Nanobody replacements at the surface of a rhodanese domain

How can a binder cover exposed hydrocarbon while satisfying the charged groups around it? That is the problem posed by this largely helical site on a rhodanese domain-containing protein from Acuticoccus sediminis.

Target sequence: MTRQVFRHIDVADALTLLDSPGIRVFDIRDKGSYDKRHVDGARHLTILDFETVIKTTARDTVVLVYCYHGFASQEYAAAFCDFGFQTVYSLDGGFEAWAQAVDQPPVRGDAGWLARGQRGAAPRHAAAG

Starting nanobody: QVQLQESGGGLVQPGGSLRLSCAASGSTSSIVIMGWYRQAPGKQRELVAAIFRGGNANYADSVKGRFTISRDNAKNTVYLQMNSLKPEDTAVYYCTAFYKLRDHRYWGQGTQVTVSS

Co-folded model of the target and the binder:
């Protein structure tokens, strides 16, 4: 089996990716931040749960990982690839970029991607870090 | 084919500190995650802290803010700095490594930590 390398994805492309059947989306931020607001359908993931996820998820599953700003998620994405996952993305800009894009609708009629990204969205909170 | 050797356990007073070390040897290039479990008498083994090769780490709620896991990749060694120790932290602490190619988890033989007046 050829080992894959994870891919970077920006928010605009990730909004389309979220429509993929069977996609698994993992939020690696702290549990409190996950509980307050997360990408619709995302599951909370820590290193403490990683082995279980690896053992219970098919290798052809499309995986998207995000953190606060898109840096820590790259290590998780690489780890998924190390265990044979074929299609793995890390979200550039993380939750902060996603929330900003969802909360600030296009001024001049870019409603298509906005409609796909608005399910379950809440007003963004100002937060450190 | 990984061997894990723990050290640094002992007896300490409540509020004290200890630093555990775990050196990995053998086929260490395929280790993805290293970490620490602990087991108190009569209780199930529980994960305390774990760290990726690149430094991302997670902690059990019971130790957050008191314990810090770190690693030295050049020495294939992981450390657990344990501060503000409580009697509830008394346990055998086991080093563990999660190995990418075969979904295998390796264990050390354990080191005793006792927190007592």
């Amino acid at each position: 089996m050829t080992r894959q390398v994870f891919r970077h994805i920006d928010v605009a492309d990730a909004l389309t990716l979220l429509d993929s059947p069977g996609i698994r989306v993992f939020d690696i931020r702290d549990k409190g931040s996950y509980d307050k607001r997360h990408v619709d359908g995302a599951r909370h993931l820590t290193i403490l749960d990683f082995e279980t996820v690896i053992k219970t998820t098919a290798r052809d599953t499309v995986v998207l990982v995000y953190c606060y700003h898109g840096f820590a998620s790259q290590e998780y994405a690489a780890a998924f690839c190390d265990f044979g996952f074929q299609t793995v993305y890390s979200l550039d800009g993380g939750f902060e970029a996603w929330a900003q894009a969802v909360d600030q609708p296009p001024v001049r009629g870019d409603a298509g991607w906005l409609a796909r990204g608005q399910r379950g969205a809440a007003p963004r909170h100002a937060a450190a870090g | 084919q990984v061997q894990l050797q723990e050290s640094g356990g002992g007896l300490v007073q409540p509020g004290g500190s200890l630093r555990l070390s775990c050196a990995a040897s053998g086929s260490t290039s395929s280790i993805v995650i290293m970490g620490w479990y602990r087991q108190a008498p009569g209780k199930q083994r529980e994960l305390v802290a774990a760290i990726f090769r690149g430094g991302n780490a997670n902690y059990a709620d019971s130790v957050k803010g008191r314990f810090t896991i770190s690693r030295d990749n050049a020495k294939n060694t992981v450390y657990l700095q344990m501060n503000s120790l409580k009697p509830e932290d008394t346990a055998v602490y086991y080093c563990t490594a999660f190995y990418k190619l075969r979904d295998h988890r390796y264990w050390g033989q354990g080191t005793q930590v006792t927190v007592s007046s």

All structures and effects on binding here are computational judgments from a model of the interface, not measurements. Numbering is sequential along each chain, not by an antibody scheme.

Initially, the nanobody's CDR1 loop meets target Ile47, Phe50 and Phe83, CDR2 lies around target Ile47 and Glu75, and CDR3 forms salt bridges with target Glu51, Arg59 and Asp82. Every replacement is in the binder, and each mutant is built from and compared with the reference, the best design so far.

1. What does p.Phe52Asp do in CDR2? Result: The predicted effect is strongly negative. Phenylalanine rests against target Ile47, Glu75, Tyr76 and Ala79, whereas the mutant cannot be placed reliably. Losing the ring and bringing an acid near Glu75 probably both hurt.

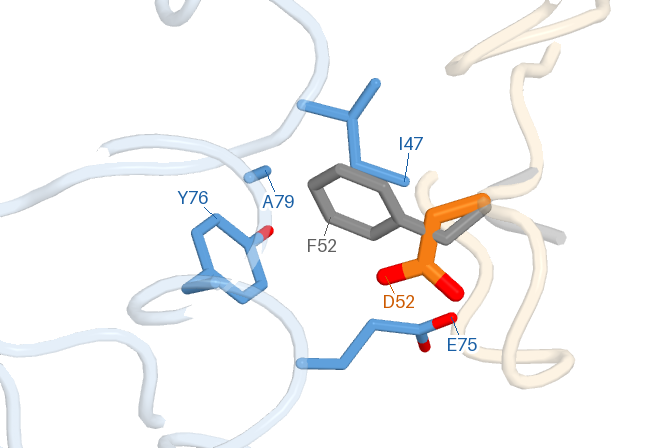
p.Phe52Asp overlaid on the earlier pose, with the old side chain gray, the new one orange, and target Ile47, Glu75, Tyr76 and Ala79 blue. Throughout, dashed lines are the polar contacts of just the one model drawn; some don't hold up in repeat predictions, and the text doesn't count them.

2. How does p.Arg53Gln fare in CDR2? Result: The predicted effect is neutral, and arginine stays. Both side chains only graze target Glu75, suggesting that the charge contributes little in this design.

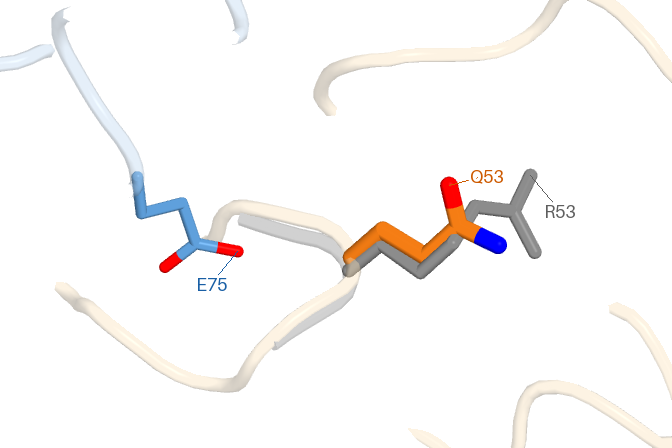
p.Arg53Gln beside target Glu75.

3. What follows from p.Asn58Lys/p.Tyr99Met/p.Arg105Lys, spanning CDR2 and CDR3? Result: A large negative effect is predicted. In the reference, Asn58 hydrogen-bonds to target Tyr76 and the Ile47 backbone, Tyr99 skims target Phe83, and Arg105 pairs with target Glu51. The mutant has no dependable pose, and no single replacement can be blamed.

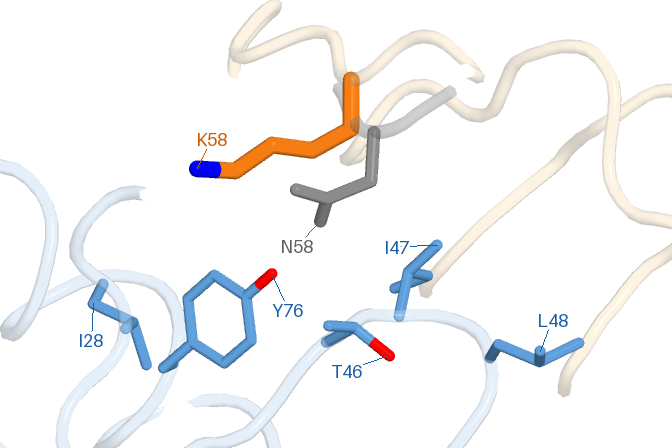
p.Asn58Lys among target Thr46, Ile47, Leu48 and Tyr76.

4. What about p.Asn58Ser alone? Result: The predicted effect is positive, making this the reference. Serine gives up target Thr46 and Tyr76 but keeps the Ile47 backbone hydrogen bond and packing against Ile47 and Leu48. Binder Phe98 also reaches target Ile54. A smaller polar group may let the surfaces settle together more easily.

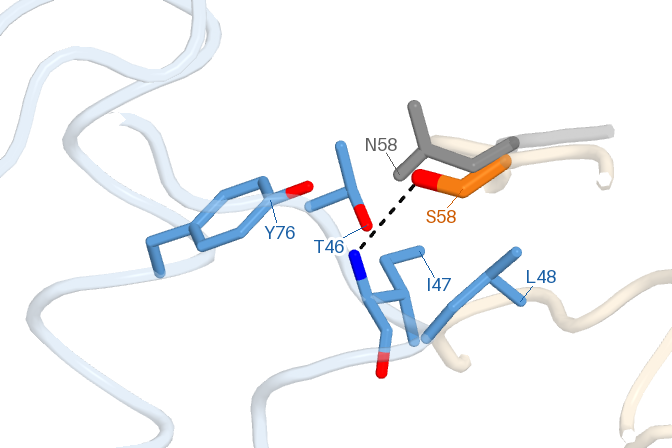
p.Asn58Ser with target Thr46, Ile47, Leu48 and Tyr76.

5. How does p.Phe98Leu fare in CDR3? Result: Leucine has a positive predicted effect and is carried forward. The ring touches target Glu51, Ile54 and Phe83, while leucine here keeps only Glu51. Binder Phe52 gains target Phe50, so reduced bulk may improve the fit elsewhere.

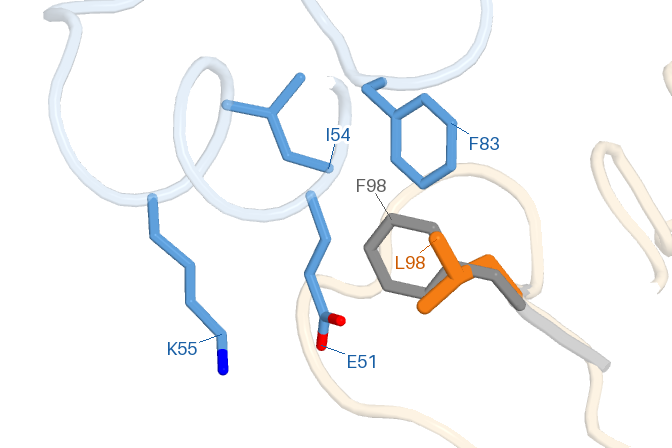
p.Phe98Leu near target Glu51, Ile54, Lys55 and Phe83.

6. What does p.Ile51Arg/p.Gly54Ser/p.Ser58Asn do in CDR2? Result: The predicted effect is negative. Position 51 hardly reaches target Ile47 either way, Ser54 adds a hydrogen bond to target Glu75, and Asn58 recovers target Thr46 and Tyr76. Binder Asn56 gains target Tyr76, but binder Phe52 loses target Phe50. Undoing the favorable serine at 58 may outweigh the added bonds.

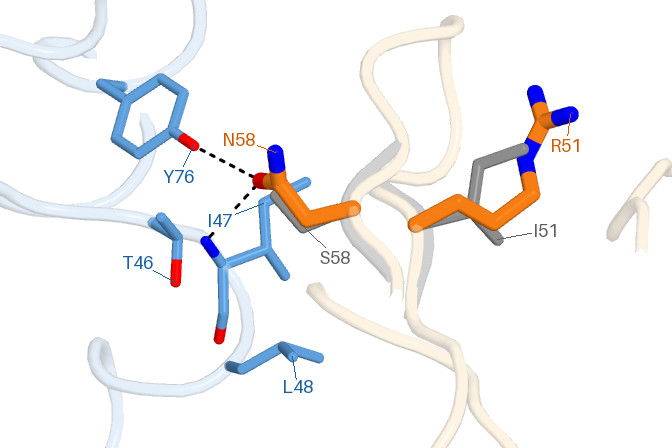
p.Ser58Asn/p.Ile51Arg with target Thr46, Ile47, Leu48 and Tyr76.

7. What follows from p.Asn56Leu/p.Tyr59Phe/p.Arg105Pro, spanning CDR2 and CDR3? Result: A positive effect is predicted, and all three enter the reference. Leu56 trades a side-chain and a backbone hydrogen bond to target Glu75 for broader packing across Ile47, Glu75 and Tyr76. Position 59 still only brushes target Leu48, and Pro105 leans on target Glu51 in place of a salt bridge. Binder Tyr37 and Gly55 gain hydrogen bonds to target Glu51 and Glu75, respectively, and binder Arg53 pairs with target Asp82. Better nonpolar coverage may help, but the credit cannot be divided.

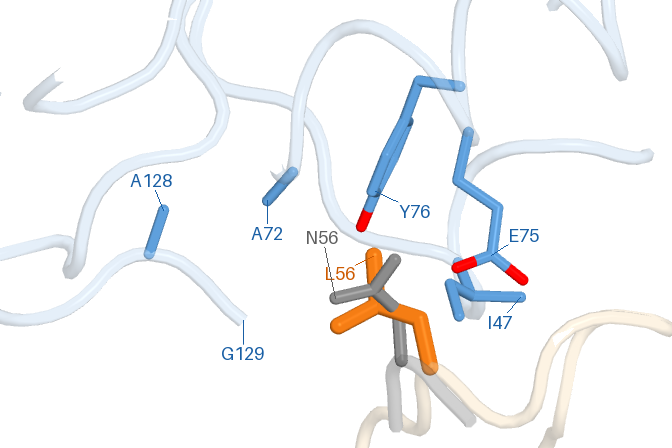
p.Asn56Leu near target Ile47, Ala72, Glu75 and Tyr76.

8. What happens with p.Gly55Ile in CDR2? Result: Its predicted effect is negative. The backbone hydrogen bond to target Glu75 disappears, although binder Leu56 gains target Ala72. Glycine may permit a loop shape that branched isoleucine resists.

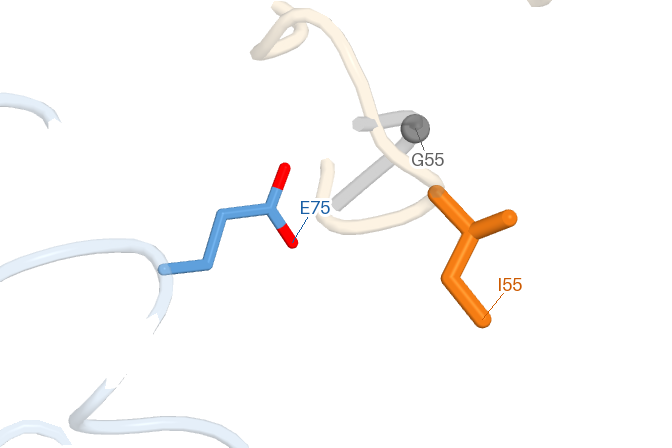
p.Gly55Ile beside target Glu75.

9. How does p.Leu98Ile fare in CDR3? Result: Essentially no change is predicted, so leucine stays. In the current reference it touches target Glu51, Ile54 and Phe83. Isoleucine misses Ile54, and binder Leu101 loses its packing against target Phe83, apparently at little cost.

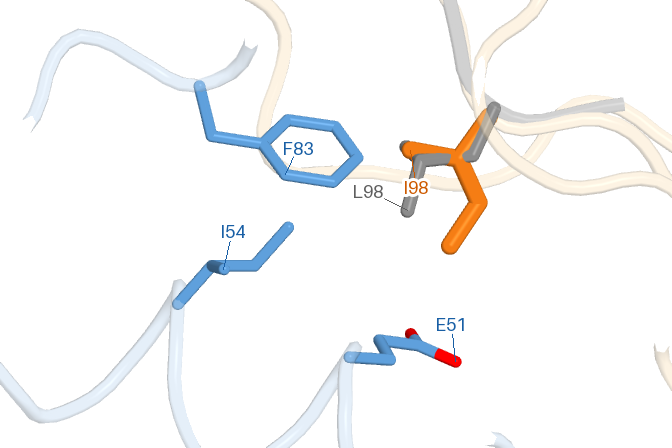
p.Leu98Ile with target Glu51, Ile54 and Phe83.

10. What does p.Asp103Thr do in CDR3? Result: The predicted effect is neutral, and the reference stands. By now aspartate lies against target Ile54 without its original salt bridge. Threonine makes only glancing contacts, suggesting that this position bears little load.

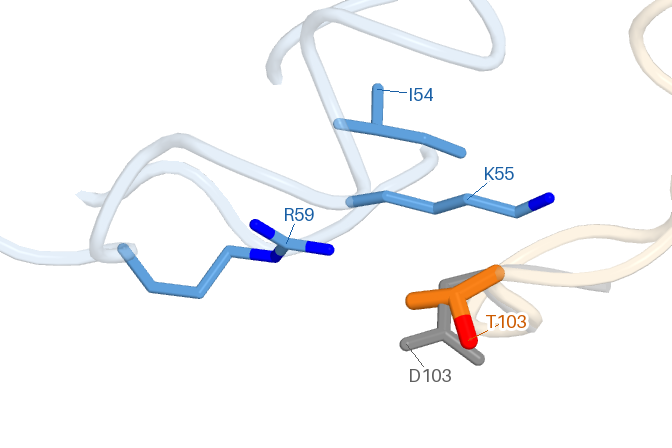
p.Asp103Thr near target Ile54, Lys55 and Arg59.

11. What follows from p.Phe52Lys/p.Ser58Leu/p.Arg102Val, spanning CDR2 and CDR3? Result: The predicted effect is sharply negative, with no trustworthy pose. The mutant removes both the ring contacting target Ile47, Phe50 and Tyr76 and the hydroxyl bonded to the Ile47 backbone. These seem likelier causes than losing the binder's peripheral Arg102, though none is isolated here.

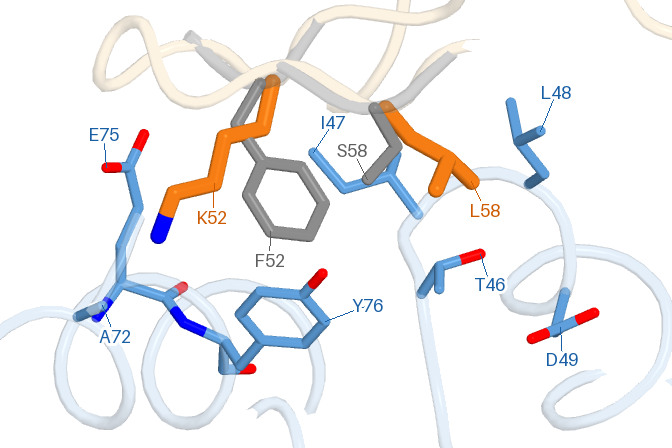
p.Phe52Lys/p.Ser58Leu overlaid on the earlier pose, near target Ile47, Leu48, Glu75 and Tyr76.

12. What happens with p.His104Asp in CDR3? Result: The prediction is about level, and histidine stays. Packing against target Lys55 becomes a salt bridge, but the new acid also approaches target Glu51. Attraction and repulsion may cancel.

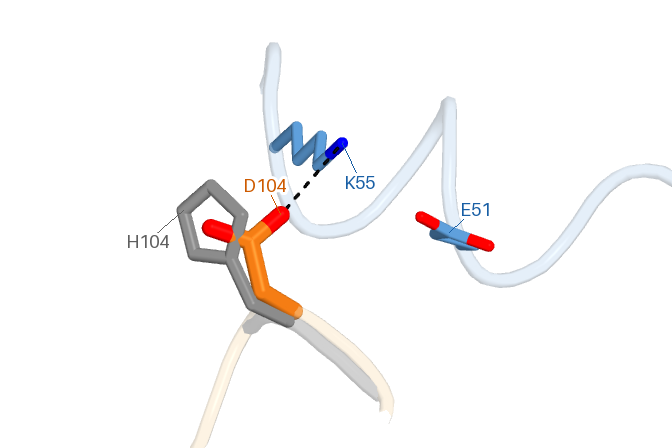
p.His104Asp with target Glu51 and Lys55.

13. How does p.Ser58Tyr fare in CDR2? Result: A strongly negative effect is predicted. Tyrosine still touches target Ile47 but loses the bond to its backbone and the contact with Leu48. Binder Ile33, Tyr37 and Phe52 also lose target Phe83, Glu51 and Phe50, respectively, suggesting that the bulky ring shifts the wider interface.

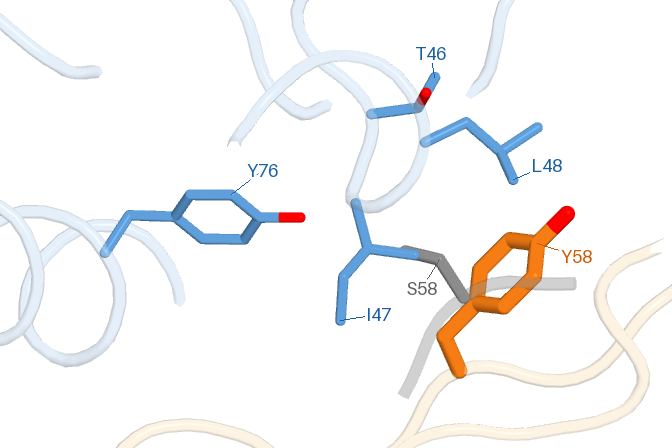
p.Ser58Tyr among target Thr46, Ile47, Leu48 and Tyr76.

14. What does p.Leu101Val do in CDR3? Result: The predicted effect is negative. Leucine covers target Phe83 and shares a backbone-to-backbone hydrogen bond with target Asp82, while valine scarcely reaches either. Since mutant 9 tolerates losing that packing, the backbone bond may matter more.

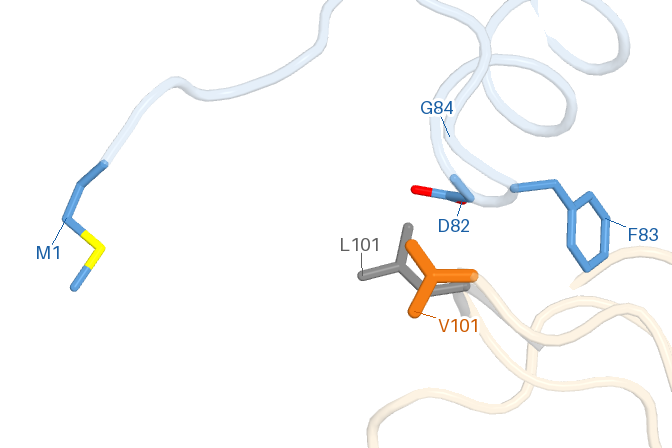
p.Leu101Val near target Asp82, Phe83 and Gly84.

15. What follows from p.Phe52Pro/p.Gly54Ser/p.Tyr99Pro, spanning CDR2 and CDR3? Result: The predicted effect is large and negative, and the binder's placement becomes uncertain. In the reference, Gly54 bonds to target Glu75 and Tyr99 grazes target Phe83. Removing the well-packed Phe52 is a plausible cause, though two prolines could also distort the loops.

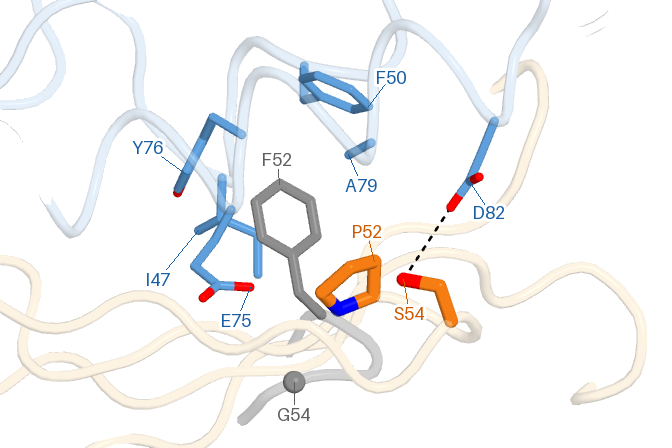
p.Phe52Pro/p.Gly54Ser with target Ile47, Phe50, Glu75, Tyr76 and Ala79.

16. What happens with p.His104Thr in CDR3? Result: No appreciable effect is predicted, and the reference is kept. Threonine largely gives up histidine's contact with target Lys55, which therefore seems dispensable.

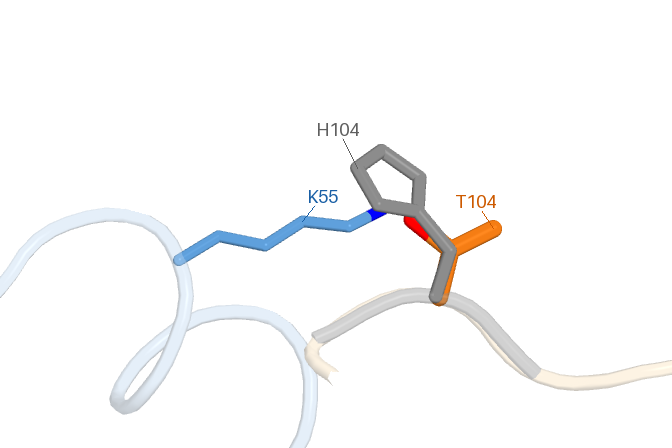
p.His104Thr beside target Lys55.

17. How does p.Phe52Asn fare in CDR2? Result: Its predicted effect is strongly negative. Without the ring against target Ile47, Phe50, Glu75, Tyr76 and Ala79, no convincing pose emerges. Asparagine is uncharged, so lost hydrophobic packing is the likeliest explanation shared by all the mutants at 52.

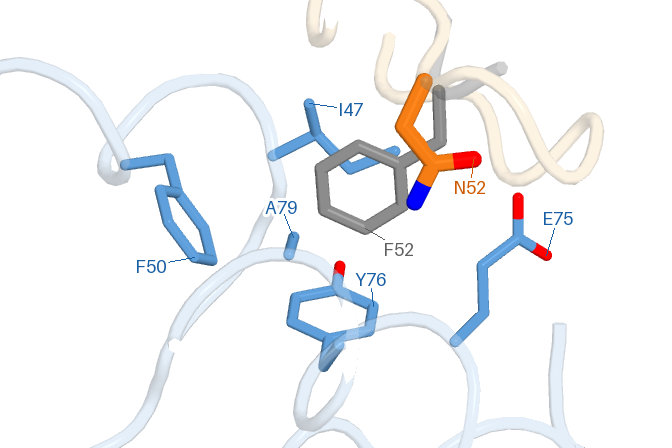
p.Phe52Asn among target Ile47, Phe50, Glu75, Tyr76 and Ala79.

18. What does p.Ile33Leu/p.Ser58Asp/p.Tyr99Leu do across the three CDRs? Result: A negative effect is predicted. Leu33 keeps target Ile47 but loses Phe50 and Phe83, Asp58 adds target Thr46 and a hydrogen bond to Tyr76, and position 99 remains marginal. Binder Arg53 and Leu56 lose target Asp82 and Glu75, respectively. Thinner packing may contribute, but the replacements cannot be judged separately.

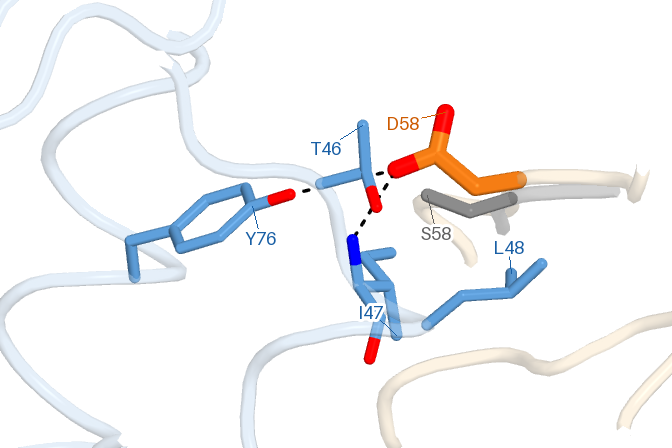
p.Ser58Asp with target Thr46, Ile47, Leu48 and Tyr76.

The best design overall is mutant 7, carrying p.Asn56Leu/p.Asn58Ser/p.Tyr59Phe/p.Phe98Leu/p.Arg105Pro. Its interface is modelled with confidence, and its predicted binding is far better than that of the start.

Final nanobody: QVQLQESGGGLVQPGGSLRLSCAASGSTSSIVIMGWYRQAPGKQRELVAAIFRGGLASFADSVKGRFTISRDNAKNTVYLQMNSLKPEDTAVYYCTALYKLRDHPYWGQGTQVTVSS

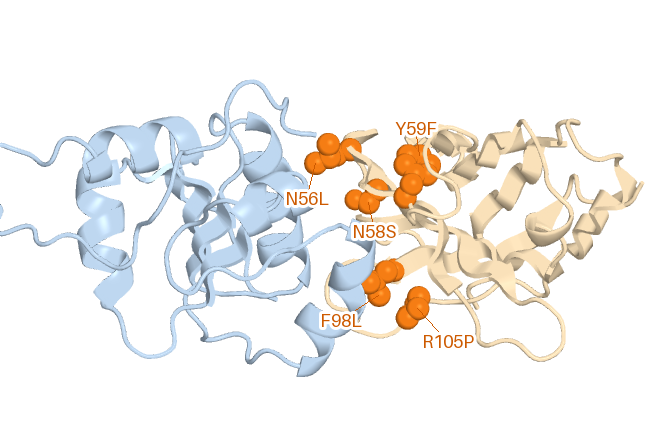
The final complex, with the target pale blue, the binder pale orange, and side chains that differ from the start as orange spheres.

Against this target, the predictions favor a hydrophobic center built on binder Phe52, with Ile33 and Leu56 helping to cover target Ile47, Phe50 and Tyr76. They prefer a small serine at binder position 58, bonded to the target Ile47 backbone, and an aliphatic side chain over phenylalanine at 98. They also favor binder Gly55 and Leu101, whose backbones bond to target Glu75 and Asp82, while binder positions 103 and 104 tolerate the replacements tried.

The predictions argue against polar or charged groups at 52, bulk at 58, and beta-branched residues at 55 and 101. Extra hydrogen bonds or salt bridges do not by themselves ensure a predicted gain, and preserving the close fit appears to matter more.